Shaping a minibinder against limonene-1,2-epoxide hydrolase

How can a small helical protein hold on to a surface that mixes oily side chains, acidic groups and exposed backbone? This site on bacterial limonene-1,2-epoxide hydrolase poses that problem. Its methionines and phenylalanines offer nonpolar contact, its alanines and glycines let a partner come close, and its polar groups give up water when they are covered.

The target sequence is: MSDSKQQVLDFIEAWNRLDYDAIYAAMADDIFYHNIPMEPCVGIDAVRAFFEGSGMGSDGAEWIVHHIVAEGDTVLTERTDKFRINGQWIAIRVMGTFEMREGKIAKWRDYFDLAEFQNQMAAAMGAAAS

The starting binder, with 73 residues, is: SEEEAEEMRKRARKFMRKRIRYLMKQARKMAGKESPEEVRKLLEKQARRIAQFFFGLSEELVEEFFRLFEEAQ

Here is the predicted structure of the unmutated complex.
């Protein structure tokens, strides 16, 4: 197994433990983090601010890797990322890409259906999506 | 029913206030490092990302979130 593939698997397991110290330690200071339907976060400080503000995964996380492949320092994943939010589990189907540099994540892009997530959020809060 | 709708809005506001509390903690961390203008600018950017991420399909929820966000500042 390539070092980059294992490093990404370790990163995903850090999310499953909600180990934010390990999550941030895996990221480059100049990381480019992009949930594709949204504006990117550039730099580790922006990533910290987003994760802290979102509280995502604070009650629990279960990120399931269905497929993972690597070509050099590029790692591609197919995942289901489950989050416990407001006492309820929701699940996002994700295709994610990671570009590694010197053992750290330099770029991370997640492709997913934002409406699928937002509909689950609306249901969890008892509000219909408009 | 209107009773169910009001209860749902109460749950949504509780969730929103929790997100806003995290944003205010971020602002306090930054206050010793950045000017008040830069803190507010970054905080508003983060609030927009949160609103888009969680509530982007519901104009009502987005409007309510920003109303609560402005009240907290």
């Amino acid at each position: 197994m390539s070092d980059s593939k294992q490093q990404v698997l370790d990163f995903i397991e850090a999310w499953n433990r909600l180990d934010y110290d390990a999550i941030y330690a895996a990221m480059a200071d100049d990381i480019f983090y992009h949930n594709i339907p949204m504006e990117p976060c550039v730099g580790i400080d922006a990533v910290r601010a987003f994760f802290e503000g979102s509280g995502m995964g604070s009650d629990g996380a279960e990120w399931i890797v269905h497929h993972i492949v690597a070509e050099g320092d590029t790692v591609l994943t197919e995942r289901t990322d489950k989050f416990r939010i407001n006492g309820q589990w929701i699940a996002i189907r994700v295709m994610g890409t990671f570009e590694m540099r010197e053992g750290k994540i330099a770029k991370w892009r997640d492709y997913f259906d934002l409406a699928e997530f937002q509909n689950q959020m609306a249901a969890a809060m008892g509000a219909a999506a408009s | 029913s209107e009773e169910e709708a009001e209860e749902m809005r109460k749950r949504a506001r509780k969730f929103m206030r929790k997100r806003i509390r995290y944003l205010m903690k971020q602002a306090r961390k930054m206050a010793g490092k950045e000017s008040p203008e830069e803190v507010r600018k970054l905080l508003e950017k983060q609030a927009r990302r949160i609103a888009q991420f969680f509530f982007g399909l519901s104009e009502e929820l987005v409007e309510e979130f920003f109303r609560l966000f402005e009240e907290a500042q």

All structures and binding effects described here come from computation, and none is a laboratory measurement. Mutations are always in the binder, and residues of the enzyme are marked as the target's. Each variant is built on, and compared with, the best design so far, called the current lead.

What do M8F and S58Q do together? In the binder's first helix, M8 rests on target G126, while the loop residue S58 has no steady contact. The predicted effect is neutral, and the starting design remains the current lead. F8 spreads over target A122, M125 and G126, and Q58 grazes target Q118 and A122. Touching more of the surface brings no evident gain here.

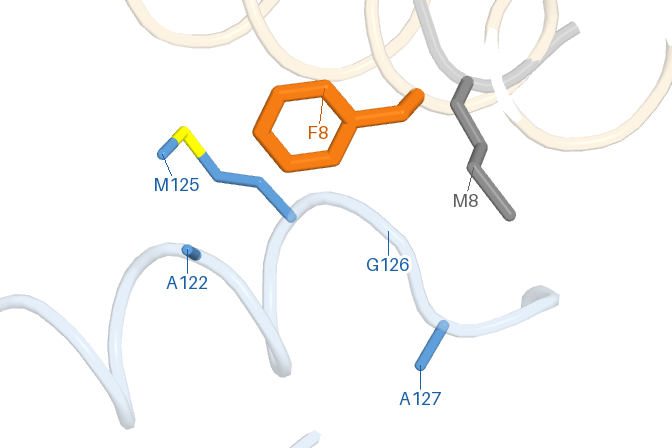
M8F beside target A122, M125 and G126, with the old side chain in gray, the new one in orange and target residues in blue. Dashes in these pictures mark polar contacts in a single prediction; the text counts only contacts that most of the models share.

Can lysine stand in for arginine in R49K? R49, in the second helix, hydrogen bonds to the backbone of target P40 and lies against target C41 and F50. The predicted effect is strongly negative, with no reliable placement of the binder. Lysine keeps the charge but lacks arginine's flat, branched tip, so shape and hydrogen bond geometry may matter more than charge.

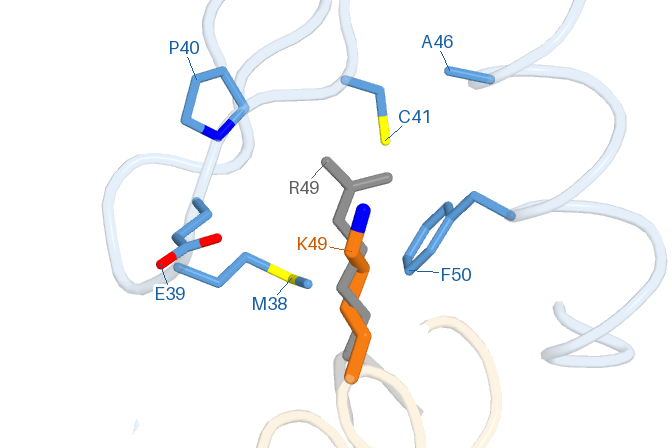
R49K with target E39, P40, C41 and F50.

How does Q46H fare? Q46, also in the second helix, sits against target A49. This variant has a large negative predicted effect and yields no trustworthy complex. A rigid ring may fit against the target helix less easily than flexible glutamine does.

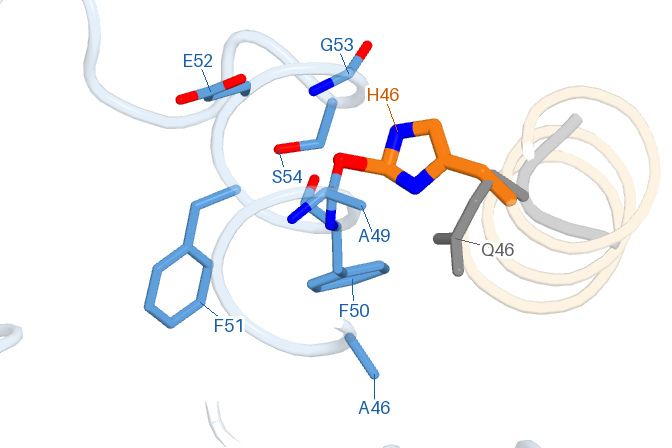
Q46H with target A46, A49 and F50.

What follows from I50M? The branched I50 of the second helix rests on target G53. The predicted effect is positive, and this variant becomes the current lead. M50 only brushes that glycine, but the binder shifts. Its R49 trades the target P40 and F50 contacts for a salt bridge to target E39, its L61 reaches target A122 and M125, and its Q46 leaves target A49. The benefit probably comes from this repositioning.

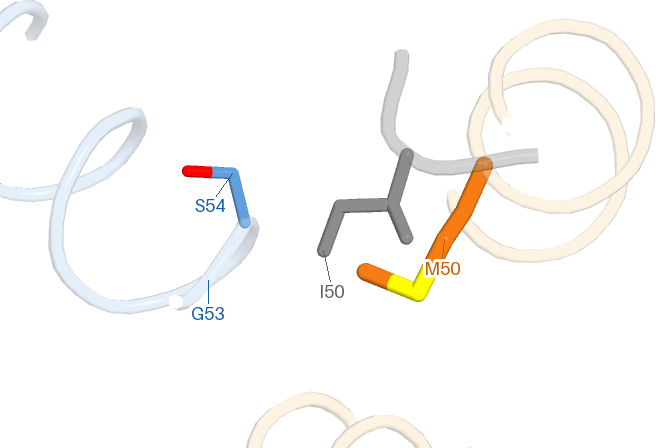
I50M with target G53 and S54.

What happens with R49N on this lead? R49 now lies along target E39 and pairs with its charge. The predicted effect is sharply negative, and no convincing binding position emerges. Asparagine is short and neutral, so it cannot supply the salt bridge on which the arrangement with M50 may depend.

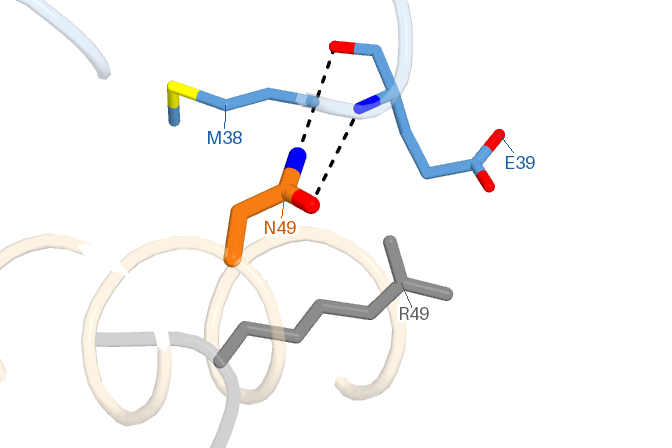
R49N with target M38 and E39.

And what of R9Y, R49Q and F53W together? R9 in the first helix skims target M125 and G126, and R49 pairs with target E39. F53 in the second helix touches target M38, L114 and F117, with a backbone hydrogen bond to target Q118. Here the predicted effect is strongly negative, leaving no dependable model of the complex. The lost charge or the bulkier tryptophan could be responsible, but the three mutations cannot be separated.

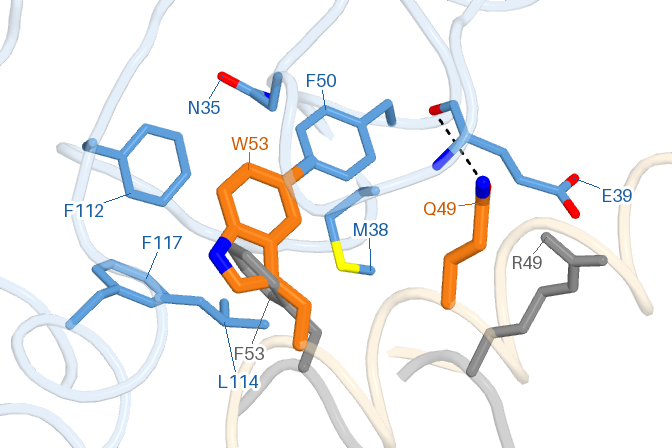
F53W and R49Q with target M38, E39, F50, L114 and F117.

What if R49N is combined with M50I? In the current lead, R49 forms its salt bridge to target E39 and M50 hardly meets target G53. The predicted effect is large and positive, making this the new lead. The binder shifts again. N49 hydrogen bonds to the backbone of target E39 and nestles against target M38 and F50, while I50 covers target F50, G53 and S54.

With isoleucine restored, this design differs from the start only by R49N, the same mutation that was so costly beside M50. A short polar side chain apparently suits this spot when its neighbour helps seat the helix appropriately.

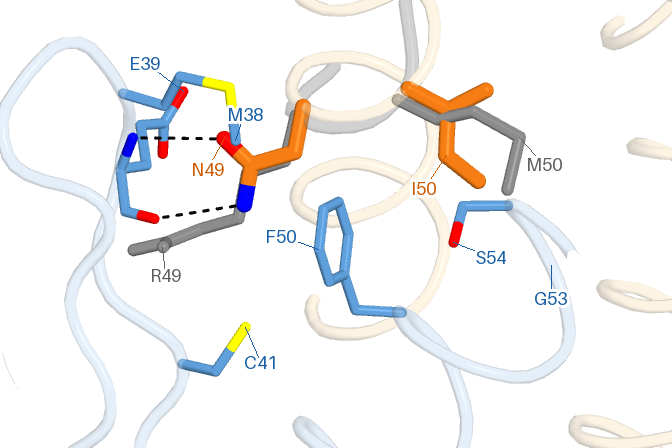
R49N and M50I with target M38, E39, F50, G53 and S54, the old binder overlaid on the new pose.

How do R11F, N49H and F54M act as a set? R11 in the first helix hydrogen bonds to the backbone of target M125 and touches target A128 and A129. N49 holds the target E39 backbone, and F54 in the second helix lies on target S54, F117 and M121. The predicted effect is heavily negative, and the binder's placement becomes uncertain. Polar anchors and aromatic packing change at once, so no single mutation can be blamed.

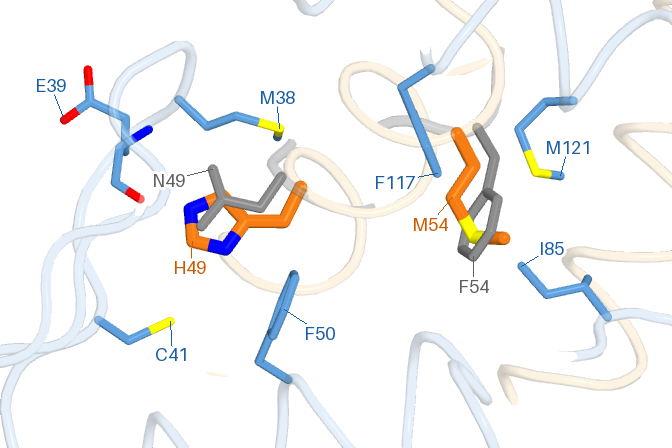
F54M and N49H with target E39, F50, F117 and M121.

What does F53Q do? The binder's F53 sits among target M38, M56, F112, L114 and F117. A strongly negative effect is predicted. Of those partners, Q53 keeps only F117, and the binder's I50 loses target F50. A polar amide is probably a poor match for so oily a pocket.

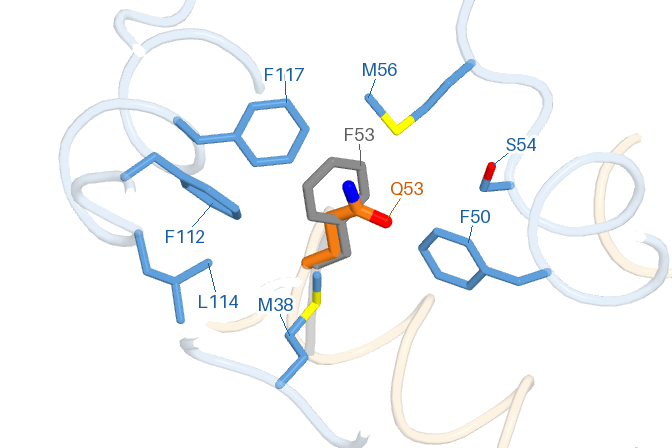
F53Q with target M38, M56, F112, L114 and F117.

What about R11V by itself? R11 donates a hydrogen bond to the target M125 backbone and lies along target A128 and A129. The predicted effect is again very negative, with no credible docked structure. Valine's side chain cannot make that bond and is less comfortable in a helix, and either could contribute.

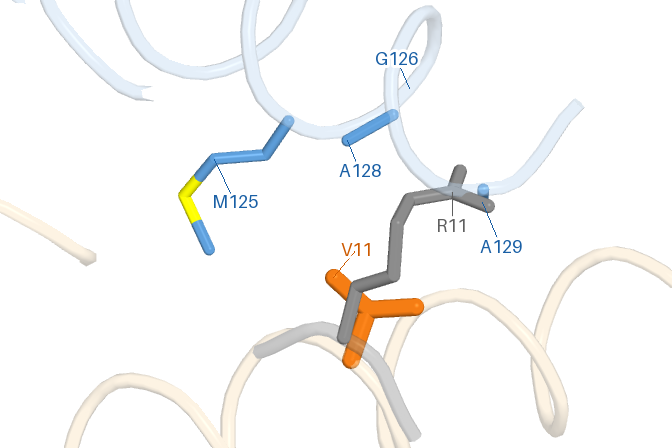
R11V with target M125, G126, A128 and A129.

How does the binder respond to K45L? K45, in the second helix, lies against target E39. The predicted effect is negative, though milder than for R11V. L45 still touches the glutamate, so the contacts do not explain the drop. Losing a positive charge near an acid is one plausible cause.

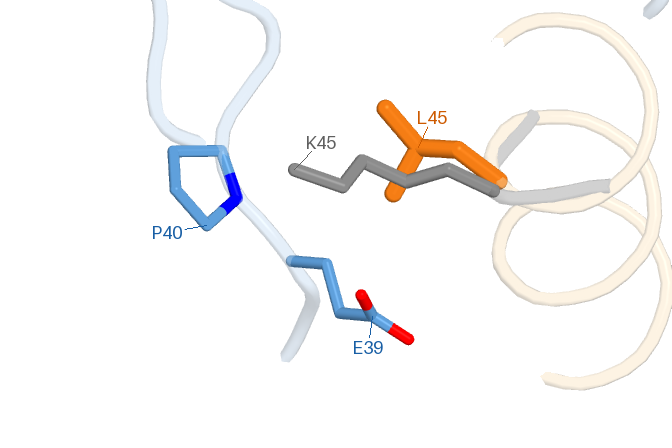
K45L with target E39 and P40.

What comes of K33H? In the first helix, K33 makes a salt bridge with target D45. For this variant the predicted effect is strongly negative, and the binder finds no reliable position. Histidine is shorter and mostly uncharged, so it probably cannot replace the bridge, though that need not be the whole explanation.

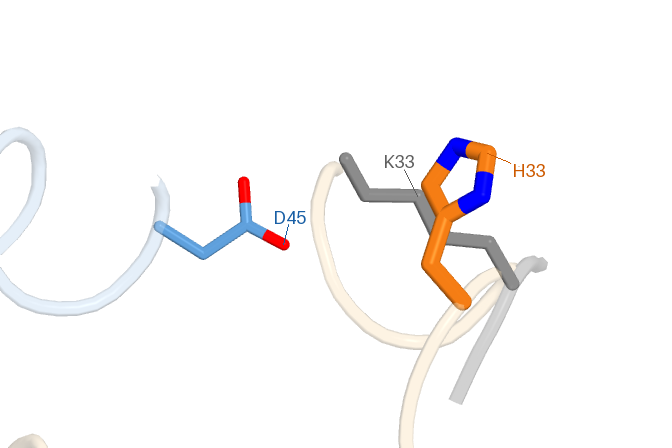
K33H with target D45, the variant overlaid on the earlier design's pose.

Does L42V make a difference? L42, in the second helix, leans on target D45 and A46. It does: the predicted effect is large and negative, with no well-defined complex. Valine is also nonpolar, but it reaches less far and branches next to the backbone, which may spoil both the packing and the helix.

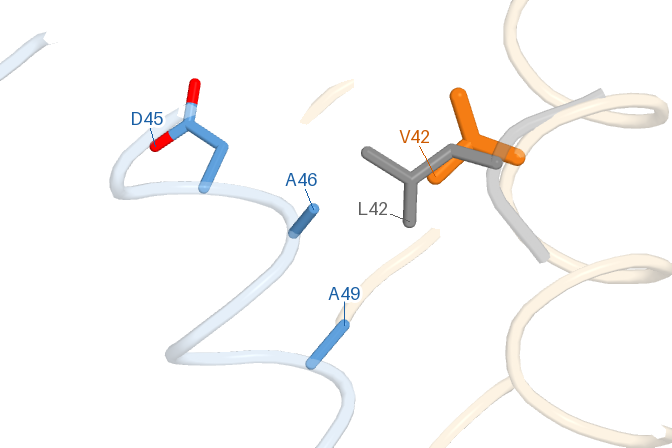
L42V with target D45, A46 and A49.

Where does F53M take the design? F53 still occupies the pocket of target M38, M56, F112, L114 and F117. The predicted effect is positive, and the variant takes over as the current lead. M53 keeps target M38, M56 and F117, and exchanges target F112 and L114 for F50 and S54. The binder's Q46 also gains target F50, while its I50 loses it. Methionine is flexible like glutamine but nonpolar like phenylalanine, a combination that seems to suit this pocket.

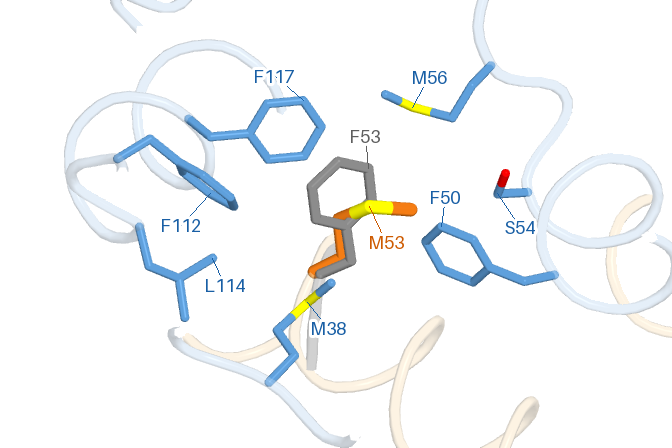
F53M with target M38, F50, S54, M56 and F117.

What is the result of R11N, R19S and E34Y together? In this lead, R11 only grazes target M125 and G126. R19, in the first helix, hydrogen bonds to the backbone of target G53 and S54, and the loop residue E34 sits near the like charge of target D45. The set has a positive predicted effect and becomes the current lead. N11 hydrogen bonds to the target M125 backbone, S19 keeps the bond to target G53, and Y34 lies on target D45 and hydrogen bonds to it. Relief of charge repulsion and a restored backbone bond may both help, but neither is tested alone.

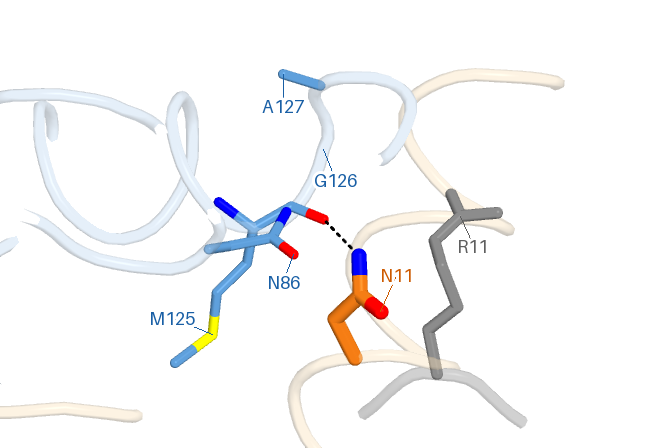
R11N with target N86, M125 and G126.

What does Q46F bring? Q46 now contacts target A49 and F50. Its predicted effect is strongly negative. F46 keeps both partners and adds target A46, but the binder's L23 loses target A49 and its I50 comes away from target F50. Together with Q46H, this suggests that a ring here disturbs the fit of nearby side chains.

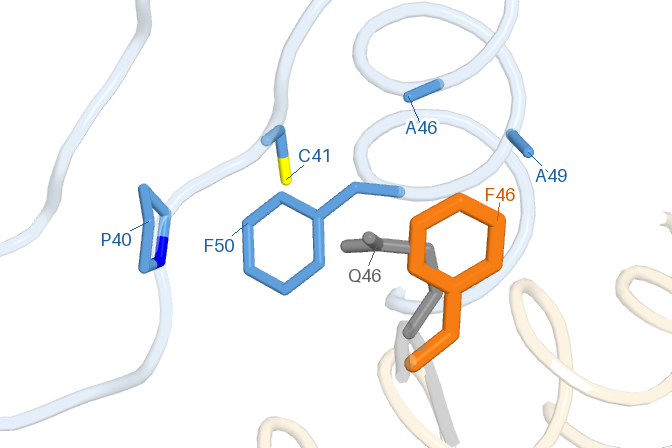
Q46F with target A46, A49 and F50.

How do F15Q, K33E and Y34E combine? F15 in the first helix touches target S54 and M125, while K33 and Y34 both engage target D45. The predicted effect is roughly nil, so the current lead stays. Q15 hydrogen bonds to the target S54 backbone, E33 has no lasting contact, and E34 faces the like charge of target D45. New contacts from the binder's R48, N49 and Q52 to target M38 and E39 may compensate. The K33 salt bridge is dispensable in this combination, so its loss may not fully account for the K33H result.

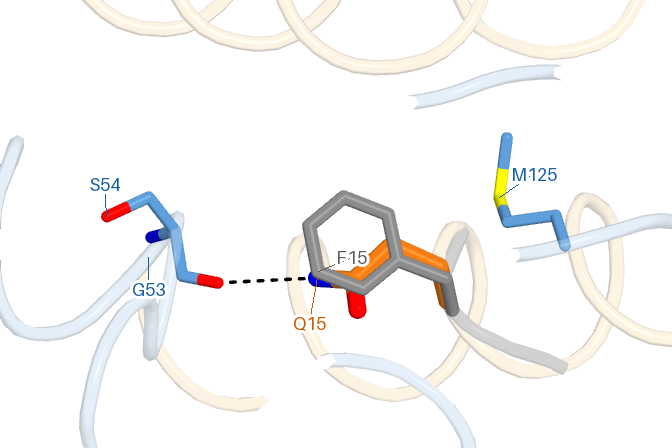
F15Q with target G53, S54 and M125.

What happens with E7W, N49F and Q52H? E7 in the first helix rests on target G126, and N49 bonds to the target E39 backbone. Q52 in the second helix touches target L114 and makes a backbone hydrogen bond to target Q118. The predicted effect is steeply negative, with no believable placement. Phenylalanine cannot replace the side-chain hydrogen bond of N49, but any of the new rings could be at fault.

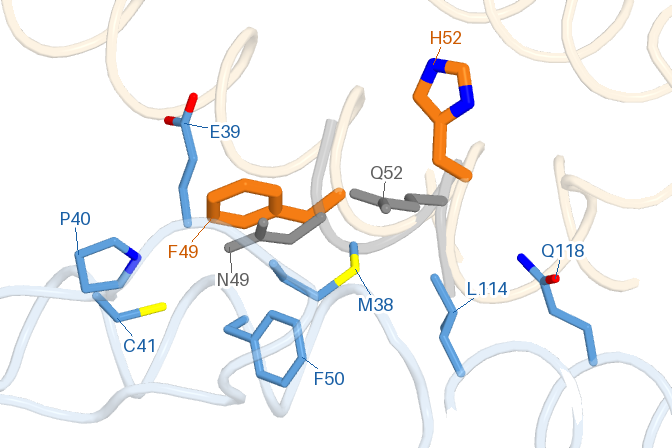
N49F and Q52H with target E39, F50, L114 and Q118.

And if E7W comes with L43W and N49R? E7 touches target G126, L43 in the second helix just reaches target A49, and N49 contacts target E39 and F50. The predicted effect is strongly negative. W7 extends to target A128 and A129, W43 finds no steady partner, and R49 hydrogen bonds to the backbone of target E39 and P40. The binder's I50 loses target F50, perhaps a sign of poorer seating, but the contacts do not single out a cause.

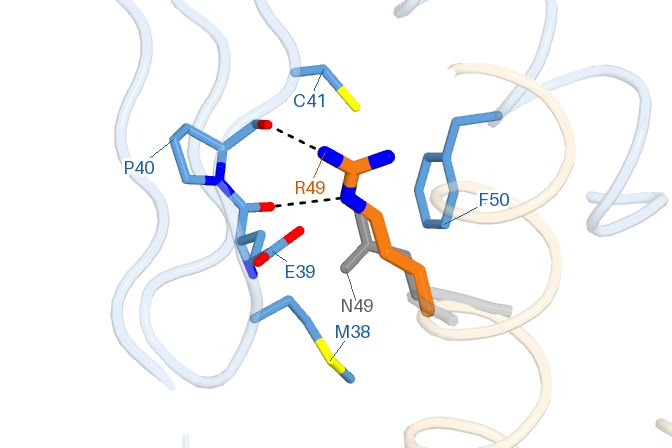
N49R with target E39, P40, C41 and F50.

The best design overall is the lead that emerged from R11N, R19S and E34Y, which also carries R49N and F53M. Its interface is modelled with confidence, and its predicted binding is far better than that of the start.

Its sequence is: SEEEAEEMRKNARKFMRKSIRYLMKQARKMAGKYSPEEVRKLLEKQARNIAQMFFGLSEELVEEFFRLFEEAQ

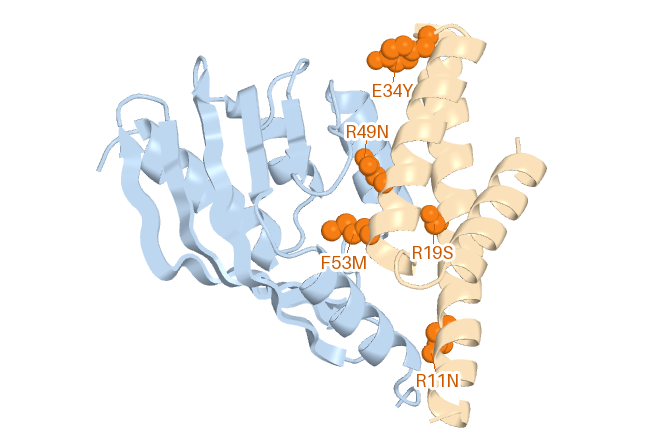
The whole final complex, with the target in pale blue, the binder in pale orange and side chains that differ from the start as orange spheres.

What does this target want from a binder? The predictions favor a nonpolar core on the second helix: I50 over target F50, G53 and S54, a flexible M53 against target M38, F50 and F117, and F54 on target F117 and M121. Beside this core, they favor a short hydrogen bond donor, N49, at the target E39 backbone, provided it is paired with I50. Along the same helix they favor keeping leucine at 42, lysine at 45 and glutamine at 46.

Around the edges, the predictions favor polar partners for exposed backbone and acids. The binder's N11 meets target M125, S19 meets target G53, and K33 and Y34 meet target D45. Support for N11, S19 and Y34 comes only as a group, and the contacts at target D45 can be traded for others.

The predictions argue against rings at binder position 46, a polar amide at 53, valine at 11 or 42, and histidine at 33. Even swaps that look conservative, such as lysine for arginine at 49, can be costly. They favor side chains that fit alongside their neighbours over those that simply touch more of the target.